The starting design is a nanobody that sits against the strands and C-terminal tail of its target, the periplasmic component of a mercuric transport protein from Candidatus Heimdallarchaeota archaeon LC_3. All structures and effects on binding described here come from computer prediction rather than experiment.

Target sequence (possibly a single domain): MLNKKISKFSIFGMNCGNCVRNIRNSLTKIKGIDRVSINFFKKEAEIIFDPKFIQISTITEVINSLGYKGQEIATFELNQ

Starting nanobody: QVQLQESGGGLVQAGGSLRLSCAASGTTLSTYNIGWYRQAPGKERELVAGIIDRTLTLYADSVKGRFTISRDNAKNTVYLQMNSLKPEDTAVYYCAVTSSRLILSLDSASYWGQGTQVTVSS

Co-folded model of the target and the binder:
């Protein structure tokens, strides 16, 4: 079984109507990202990913490259 | 009306075991993401273990290898088997369910149980 992870990120600078869509669209096209769920009001995202293909640092870099400031808060392993 | 009822808490010596149960009525548990949370005195409530997407499990690092979450769909009940208990596991334990895809935040829970006390003496 592939061991996936779920991570919670804070995302500073997410202040516009298109921010959620931009972040979700950029992340979901990356190999290894399974799900992106965003709470616009709390400025938080929960991301399910496969660590064989992508690391937390890369997810953070993508968020930052879009003009936001991403910070990982918590990460859990998902097991079958 | 959905109700969740925890049971199985109590006083136990360090190194001991307890099995918590959370029985649901008014809904079918298999349609939800399910979590066990705990709150120690003076601390924030924290996620301890969860089942998401029907079959995936997660655990807080502090309980990994000692606690096991499981579900019996026929009994509409979720369990938390707690082994090798430590005094720092002392807390009120709550079960919660959500249909939200945001499962790590307390804000996302649709229903909460009333809680059961676990006390681990040294």
């Amino acid at each position: 079984m592939l061991n996936k992870k779920i991570s919670k990120f804070s995302i500073f600078g997410m202040n516009c109507g298109n921010c959620v869509r931009n972040i979700r669209n950029s992340l979901t096209k990356i190999k290894g990202i399974d799900r992106v769920s965003i709470n616009f009001f709390k400025k938080e995202a929960e991301i399910i990913f496969d660590p064989k293909f992508i690391q937390i640092s890369t997810i953070t870099e993508v968020i930052n490259s879009l003009g936001y400031k991403g910070q990982e808060i918590a990460t859990f392993e998902l097991n079958q | 009306q959905v109700q969740l009822q925890e049971s199985g808490g109590g006083l136990v010596q360090a190194g001991g075991s307890l099995r918590l149960s959370c029985a649901a009525s008014g809904t079918t548990l298999s349609t939800y993401n399910i979590g066990w949370y705990r709150q120690a005195p003076g601390k924030e409530r924290e996620l301890v273990a969860g089942i998401i997407d029907r079959t995936l499990t997660l655990y807080a690092d502090s309980v990994k290898g000692r606690f096991t979450i499981s579900r019996d769909n026929a009994k509409n009940t979720v369990y938390l088997q707690m082994n090798s208990l430590k005094p720092e596991d002392t807390a009120v334990y709550y079960c919660a369910v959500t249909s939200s895809r945001l499962i790590l935040s307390l804000d996302s829970a649709s229903y909460w149980g009333q809680g059961t006390q676990v006390t681990v003496s040294s």

Residues are numbered sequentially along each chain, not by an antibody scheme. In the binder's CDR3, Leu102, Ile103 and Leu104 cover a surface that includes target Ile6, Lys8, Ser37, Asn39, Glu46 and Phe76, and the backbone at 103 to 105 hydrogen-bonds to target Glu46. In CDR2, Ile52 and Leu58 rest against target Leu78, while Thr57 pairs backbones with target Asn79. Binder Asp53, Lys64 and Asp107 form salt bridges with target Arg35, Glu77 and Lys42, respectively.

Each step mutates the best design so far, called the template.

## Step 1: Position 104

The Leu104→Arg mutant should bind the target far less avidly than the template. Leucine lies against target Ile6, Lys8, Glu46 and Phe76, whereas the mutant cannot be placed reliably on the target. A long cationic side chain probably suits neither the hydrophobic residues here nor the charge of Lys8. Leu104 stays.

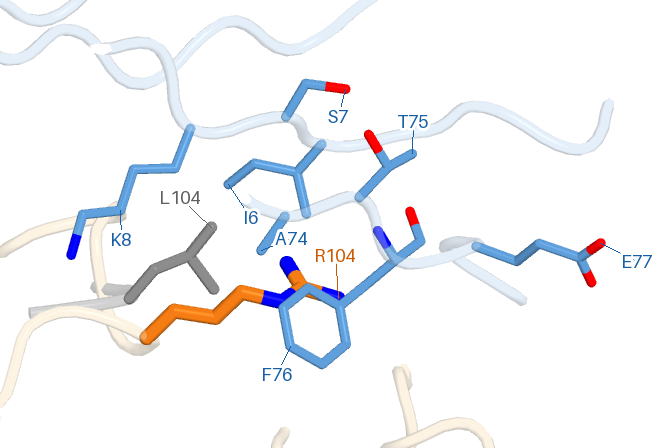
Leu104→Arg laid onto the template's pose near target Ile6, Lys8 and Phe76, with the old side chain gray, the new one orange and target residues blue. These views use one predicted model apiece and draw its polar contacts as dashes; the text counts only contacts that most of the models share.

## Step 2: Positions 102 and 104

There is reason to expect that Leu102→Ile + Leu104→Trp makes binding weaker. Ile102 still touches target Ser37 but gives up Asn39 and Glu46. Trp104 keeps only the backbone hydrogen bond to target Glu46, and binder Ile103 loses target Ile6. Both replacements are hydrophobic, which suggests that shape matters too. Neither is kept.

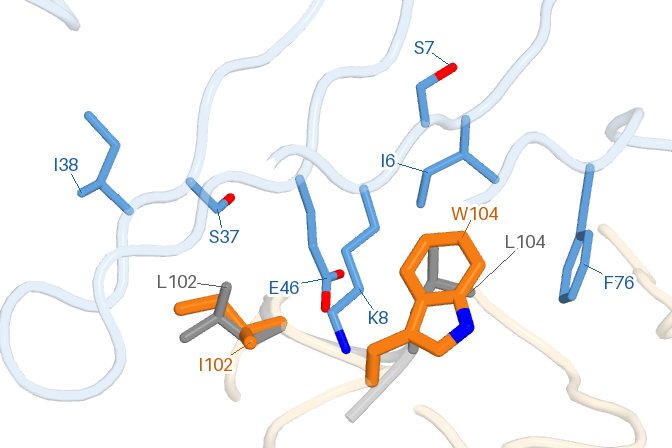
Leu102→Ile + Leu104→Trp beside target Ile6, Lys8, Ser37, Glu46 and Phe76.

## Step 3: Positions 56 and 57

Against the template, Leu56→Gly + Thr57→Val likely loses on binding. Leu56 grazes target Met1, Leu78, Asn79 and Gln80, while glycine brushes only Asn79. Val57 preserves the backbone pairing with that residue and also leans against it. Added flexibility from glycine or the missing threonine hydroxyl could be responsible. The template stands.

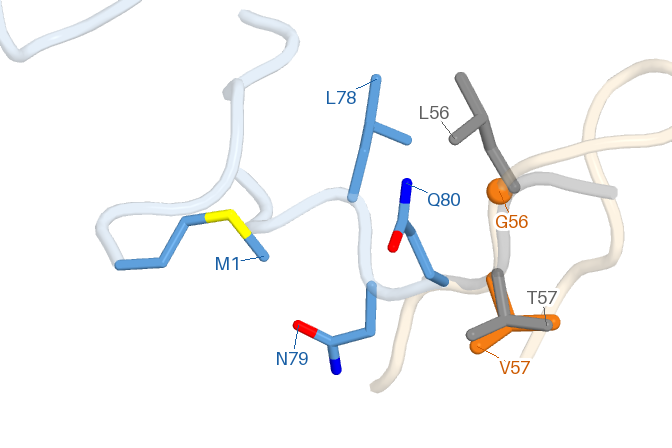
Leu56→Gly + Thr57→Val with target Met1, Leu78, Asn79 and Gln80.

## Step 4: Positions 56, 58, 102 and 105

Leu56→Tyr + Leu58→Lys + Leu102→Phe + Ser105→Thr is predicted to leave the nanobody a much poorer binder. No dependable binding arrangement emerges. Lys58 puts a charge where leucine meets target Phe76 and Leu78, and Phe102 brings a rigid ring to the site by target Ser37. Either might be disruptive, but the four mutations cannot be judged separately, and all are dropped.

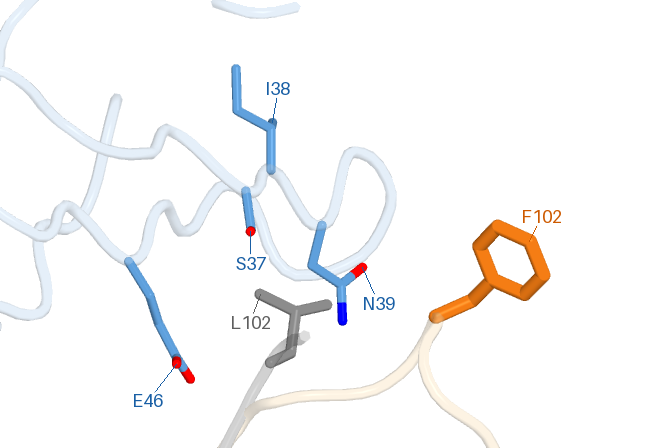
Leu102→Phe laid onto the template's pose beside target Ser37, Ile38, Asn39 and Glu46.

## Step 5: Positions 57, 101, 105 and 107

For Thr57→Glu + Arg101→Trp + Ser105→His + Asp107→Gln, the prediction is much weaker binding than the template's. The mutant's position on the target is uncertain. Replacing Arg101 removes a like charge near target Arg35, but neutral Gln107 cannot maintain the salt bridge to target Lys42, and histidine adds bulk near target Glu46. Any benefit appears to be outweighed, and the set is discarded.

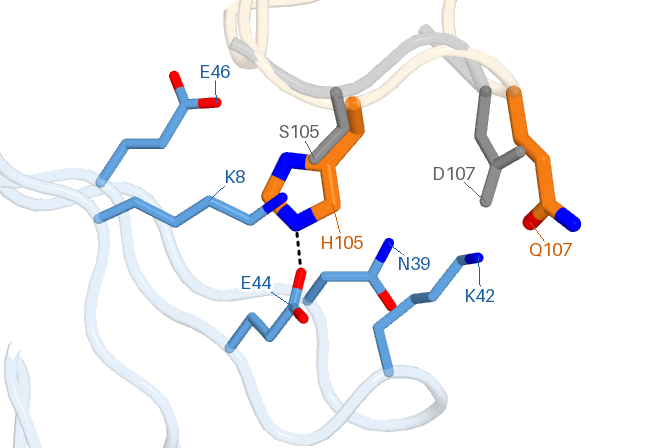
Ser105→His + Asp107→Gln near target Lys8, Lys42, Glu44 and Glu46.

## Step 6: Position 52

The Ile52→Ser mutant should bind far less avidly than the template. Isoleucine makes a hydrophobic contact with target Leu78, which small, polar serine is poorly equipped to replace, and the mutant finds no convincing fit. Since nothing else changes, nonpolar bulk here appears important. Ile52 remains.

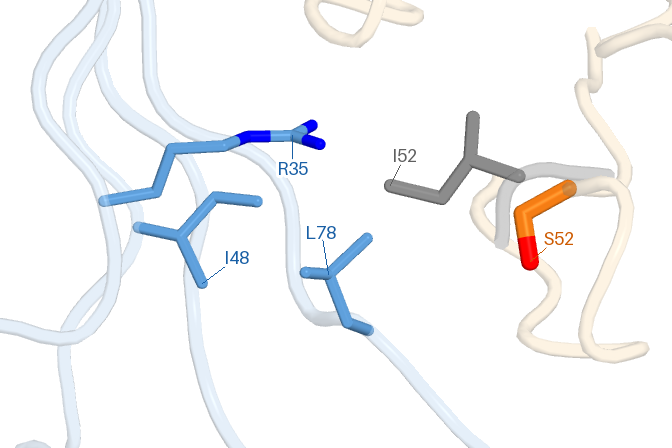
Ile52→Ser laid onto the template's pose near target Arg35, Ile48 and Leu78.

## Step 7: Positions 55 and 102

There is reason to expect that Thr55→Arg + Leu102→Met makes binding stronger. Arg55 only skims target Asn79 and Gln80, as threonine does. Met102 retains target Ser37 and Glu46 and trades Asn39 for Ile38, Glu44 and Ala45. Its flexible, unbranched chain may settle more fully across the strands, although Arg55 could also contribute. The double mutant becomes the template.

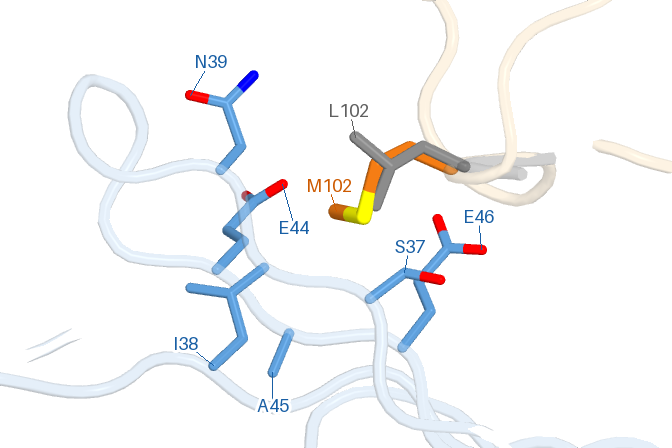
Leu102→Met among target Ser37, Ile38, Asn39, Glu44, Ala45 and Glu46.

## Step 8: Positions 55, 98, 102 and 103

Against the template, Arg55→Thr + Thr98→Ser + Met102→Gln + Ile103→Leu likely loses on binding. Gln102 hydrogen-bonds to target Asn39 and the Ser37 backbone but no longer covers Ile38, Glu44 or Ala45. Leu103 loses target Ile6, and binder Leu47 loses its contact with target Phe76. Position 55 stays marginal and 98 out of steady contact. The new hydrogen bonds seem not to repay the lost packing, so the template is unchanged.

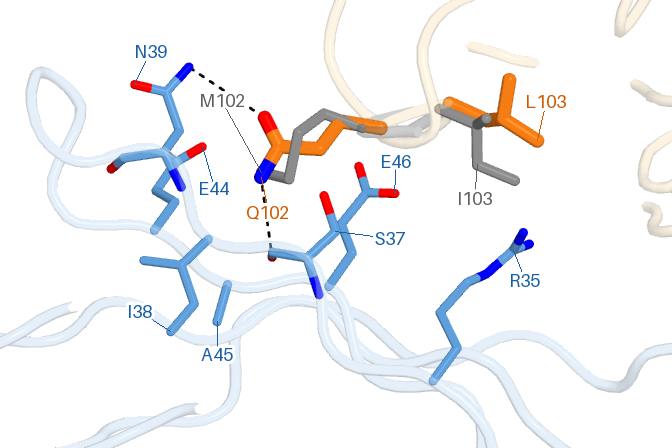
Met102→Gln + Ile103→Leu beside target Ser37, Ile38, Asn39 and Glu46.

## Step 9: Position 106

Leu106→Ala is predicted to leave the nanobody a poorer binder. Neither residue touches the target consistently, so contacts do not explain the result. An effect on the shape of CDR3 is possible. The template keeps leucine.

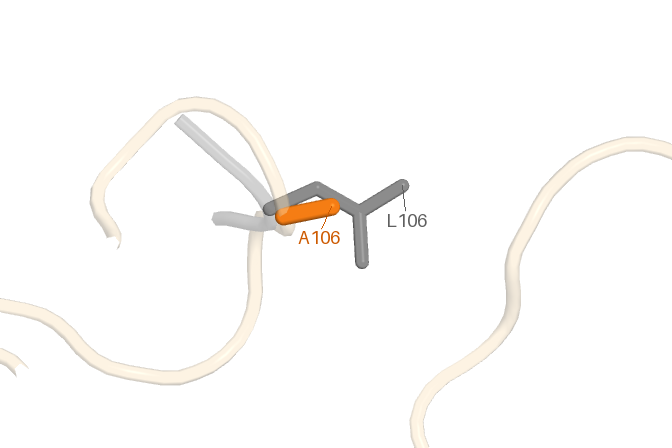
Leu106→Ala, with no target residue close enough to be drawn.

## Step 10: Position 54

For Arg54→Gly, predicted binding is about equivalent to the template's. Neither residue has a lasting contact with the target, so the arginine side chain seems dispensable. With no gain, the mutation is not adopted.

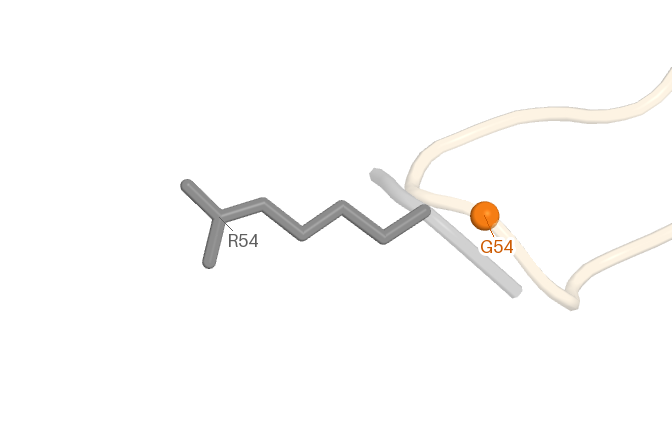
Arg54→Gly, with no target residue near enough to appear.

## Step 11: Positions 58 and 103

The Leu58→Asp + Ile103→Tyr mutant should bind far less avidly than the template. It has no trustworthy placement on the target. Aspartate brings a charge to target Phe76 and Leu78, as lysine does in step 4, while tyrosine may be too large for isoleucine's place beside target Ile6. Either could explain the loss, and both are rejected.

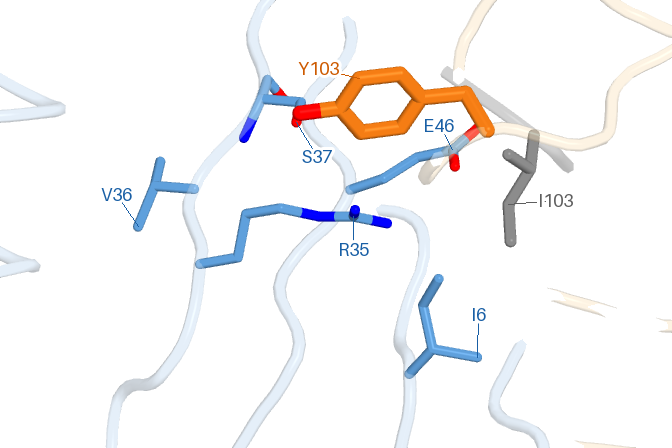
Ile103→Tyr laid onto the template's pose near target Ile6, Arg35, Ser37 and Glu46.

## Step 12: Positions 53, 57, 101 and 107

There is reason to expect that Asp53→Ser + Thr57→Leu + Arg101→Leu + Asp107→Ser makes binding much weaker. How this mutant would dock is unresolved. It removes the acids that pair with target Arg35 and Lys42, along with the Thr57 hydroxyl, which in this template hydrogen-bonds to the backbone of target Asn79. Relieving the repulsion between binder Arg101 and target Arg35 apparently cannot compensate. None of these mutations is kept.

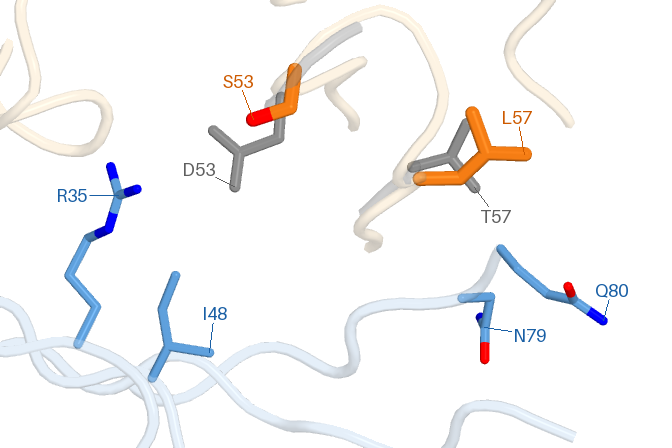
Asp53→Ser + Thr57→Leu near target Arg35, Ile48, Asn79 and Gln80.

## Step 13: Positions 100 and 108

Against the template, Ser100→Asn + Ser108→Leu likely loses on binding. Neither serine touches the target steadily, nor does Asn100, but Leu108 reaches target Lys42. Binder Met102 also gains target Asn39, and Ser105 gains a hydrogen bond to target Glu44. These added contacts do not account for the decline. The template stands.

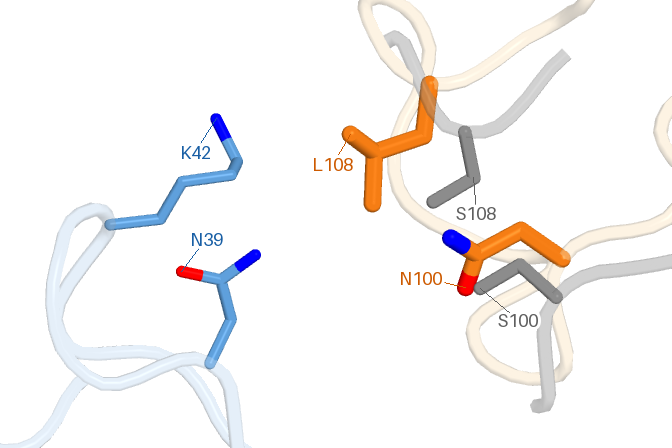
Ser100→Asn + Ser108→Leu with target Asn39 and Lys42.

## Step 14: Positions 104 and 107

Leu104→Thr + Asp107→Ala is predicted to leave the nanobody a poorer binder. Thr104 keeps leucine's neighbours and adds a hydrogen bond to target Glu46. Ala107 still touches target Lys42 but forms no salt bridge. Elsewhere in the binder, Ile103 loses target Ile6, Met102 gains target Asn39, and Ser105 swaps its backbone bond to target Glu46 for a hydrogen bond to Glu44. The lost charge pair and smaller residue at 104 are both plausible causes. Neither mutation is retained.

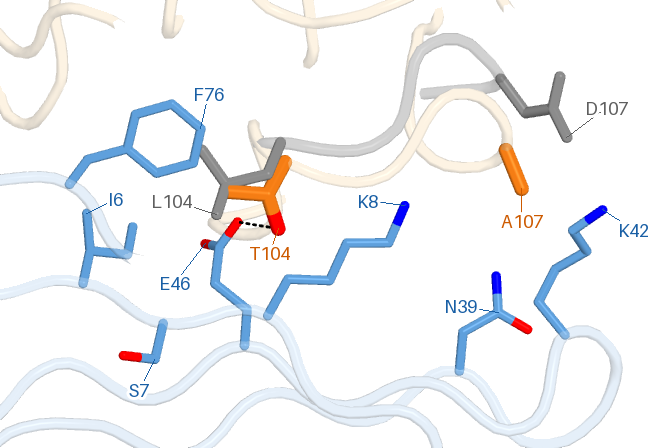
Leu104→Thr + Asp107→Ala beside target Ile6, Lys8, Lys42, Glu46 and Phe76.

## Step 15: Position 109

For Ala109→Tyr, the prediction is stronger binding than the template's. Neither residue contacts the target steadily, yet binder Thr57 gains a backbone hydrogen bond to target Asn79, and Met102 picks up target Asn39. The effect is presumably indirect, perhaps through support of CDR3 by the ring. Tyr109 joins the template.

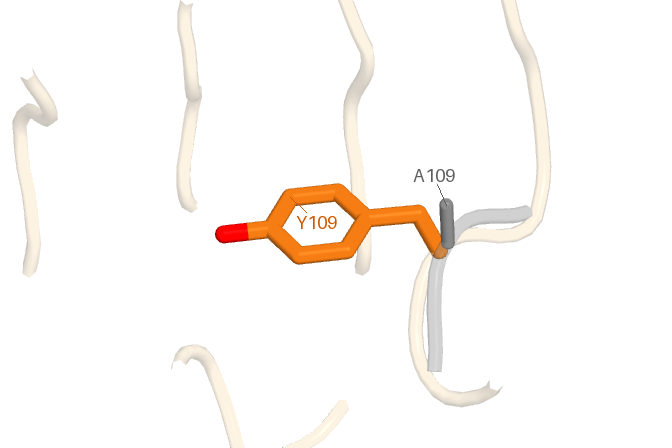
Ala109→Tyr, with no target residue within drawing distance.

## Step 16: Positions 99, 100, 106 and 108

The Ser99→Thr + Ser100→Asn + Leu106→Ala + Ser108→Leu mutant should bind more avidly than the template. Among these positions, only 108 gains a steady contact, with leucine lying against target Lys42. Three of the mutations lower predicted binding in steps 9 and 13, but here they occur together, alongside Thr99 and Tyr109. Their effect may therefore depend on the rest of the loop, in a way the contacts do not reveal. All four are kept.

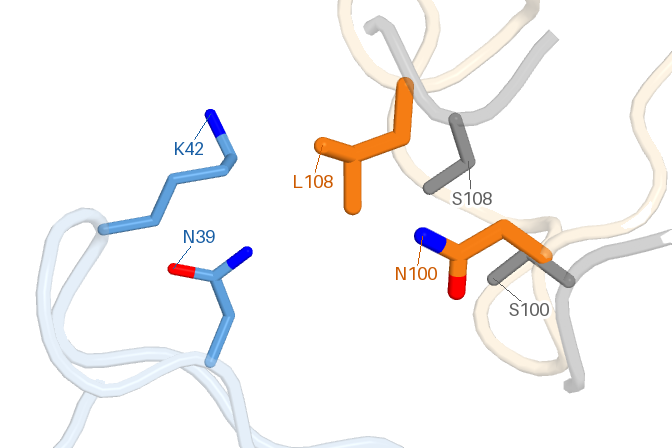
Ser100→Asn + Ser108→Leu shown with target Asn39 and Lys42.

## What the target asks of a binder

The best design is that of step 16, carrying Arg55, Thr99, Asn100, Met102, Ala106, Leu108 and Tyr109. Its interface is modelled with confidence, and it is predicted to bind far better than the starting nanobody.

Final sequence: QVQLQESGGGLVQAGGSLRLSCAASGTTLSTYNIGWYRQAPGKERELVAGIIDRRLTLYADSVKGRFTISRDNAKNTVYLQMNSLKPEDTAVYYCAVTTNRMILSADLYSYWGQGTQVTVSS

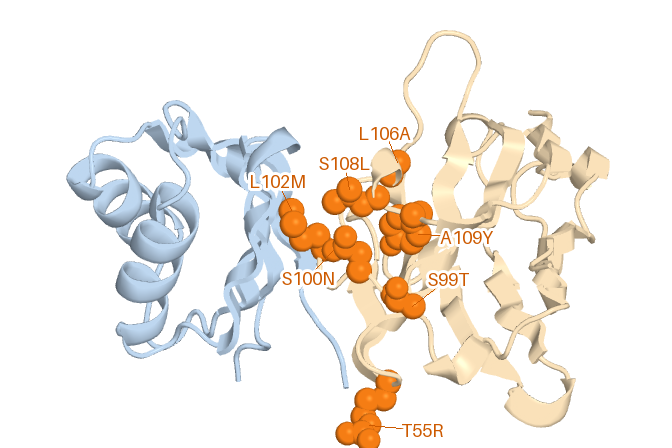
The whole final complex, with the target pale blue, the binder pale orange and side chains that differ from the start as orange spheres.

The predictions favor aliphatic side chains at the heart of the interface: Ile52 against target Leu78, Leu58 against Phe76 and Leu78, Ile103 against Ile6, and Leu104 among Ile6, Lys8 and Phe76. At 102 they favor flexible methionine, spread between target Ser37 and Glu46. They also favor retaining the hydrogen bonds from Thr57 to target Asn79 and from the CDR3 backbone to target Glu46, with acids at 53 and 107 facing target Arg35 and Lys42. The Lys64 bridge to target Glu77 persists but is untested.

The clearest things to avoid are arginine at 104 and serine at 52, each tested alone. Charge at 58, aromatic rings at 102 to 104 and removal of the two acids also accompany weaker predicted binding, though only in combinations. Around this core, the predictions favor Tyr109 and treat the other flanking CDR3 residues as a set whose value depends on context.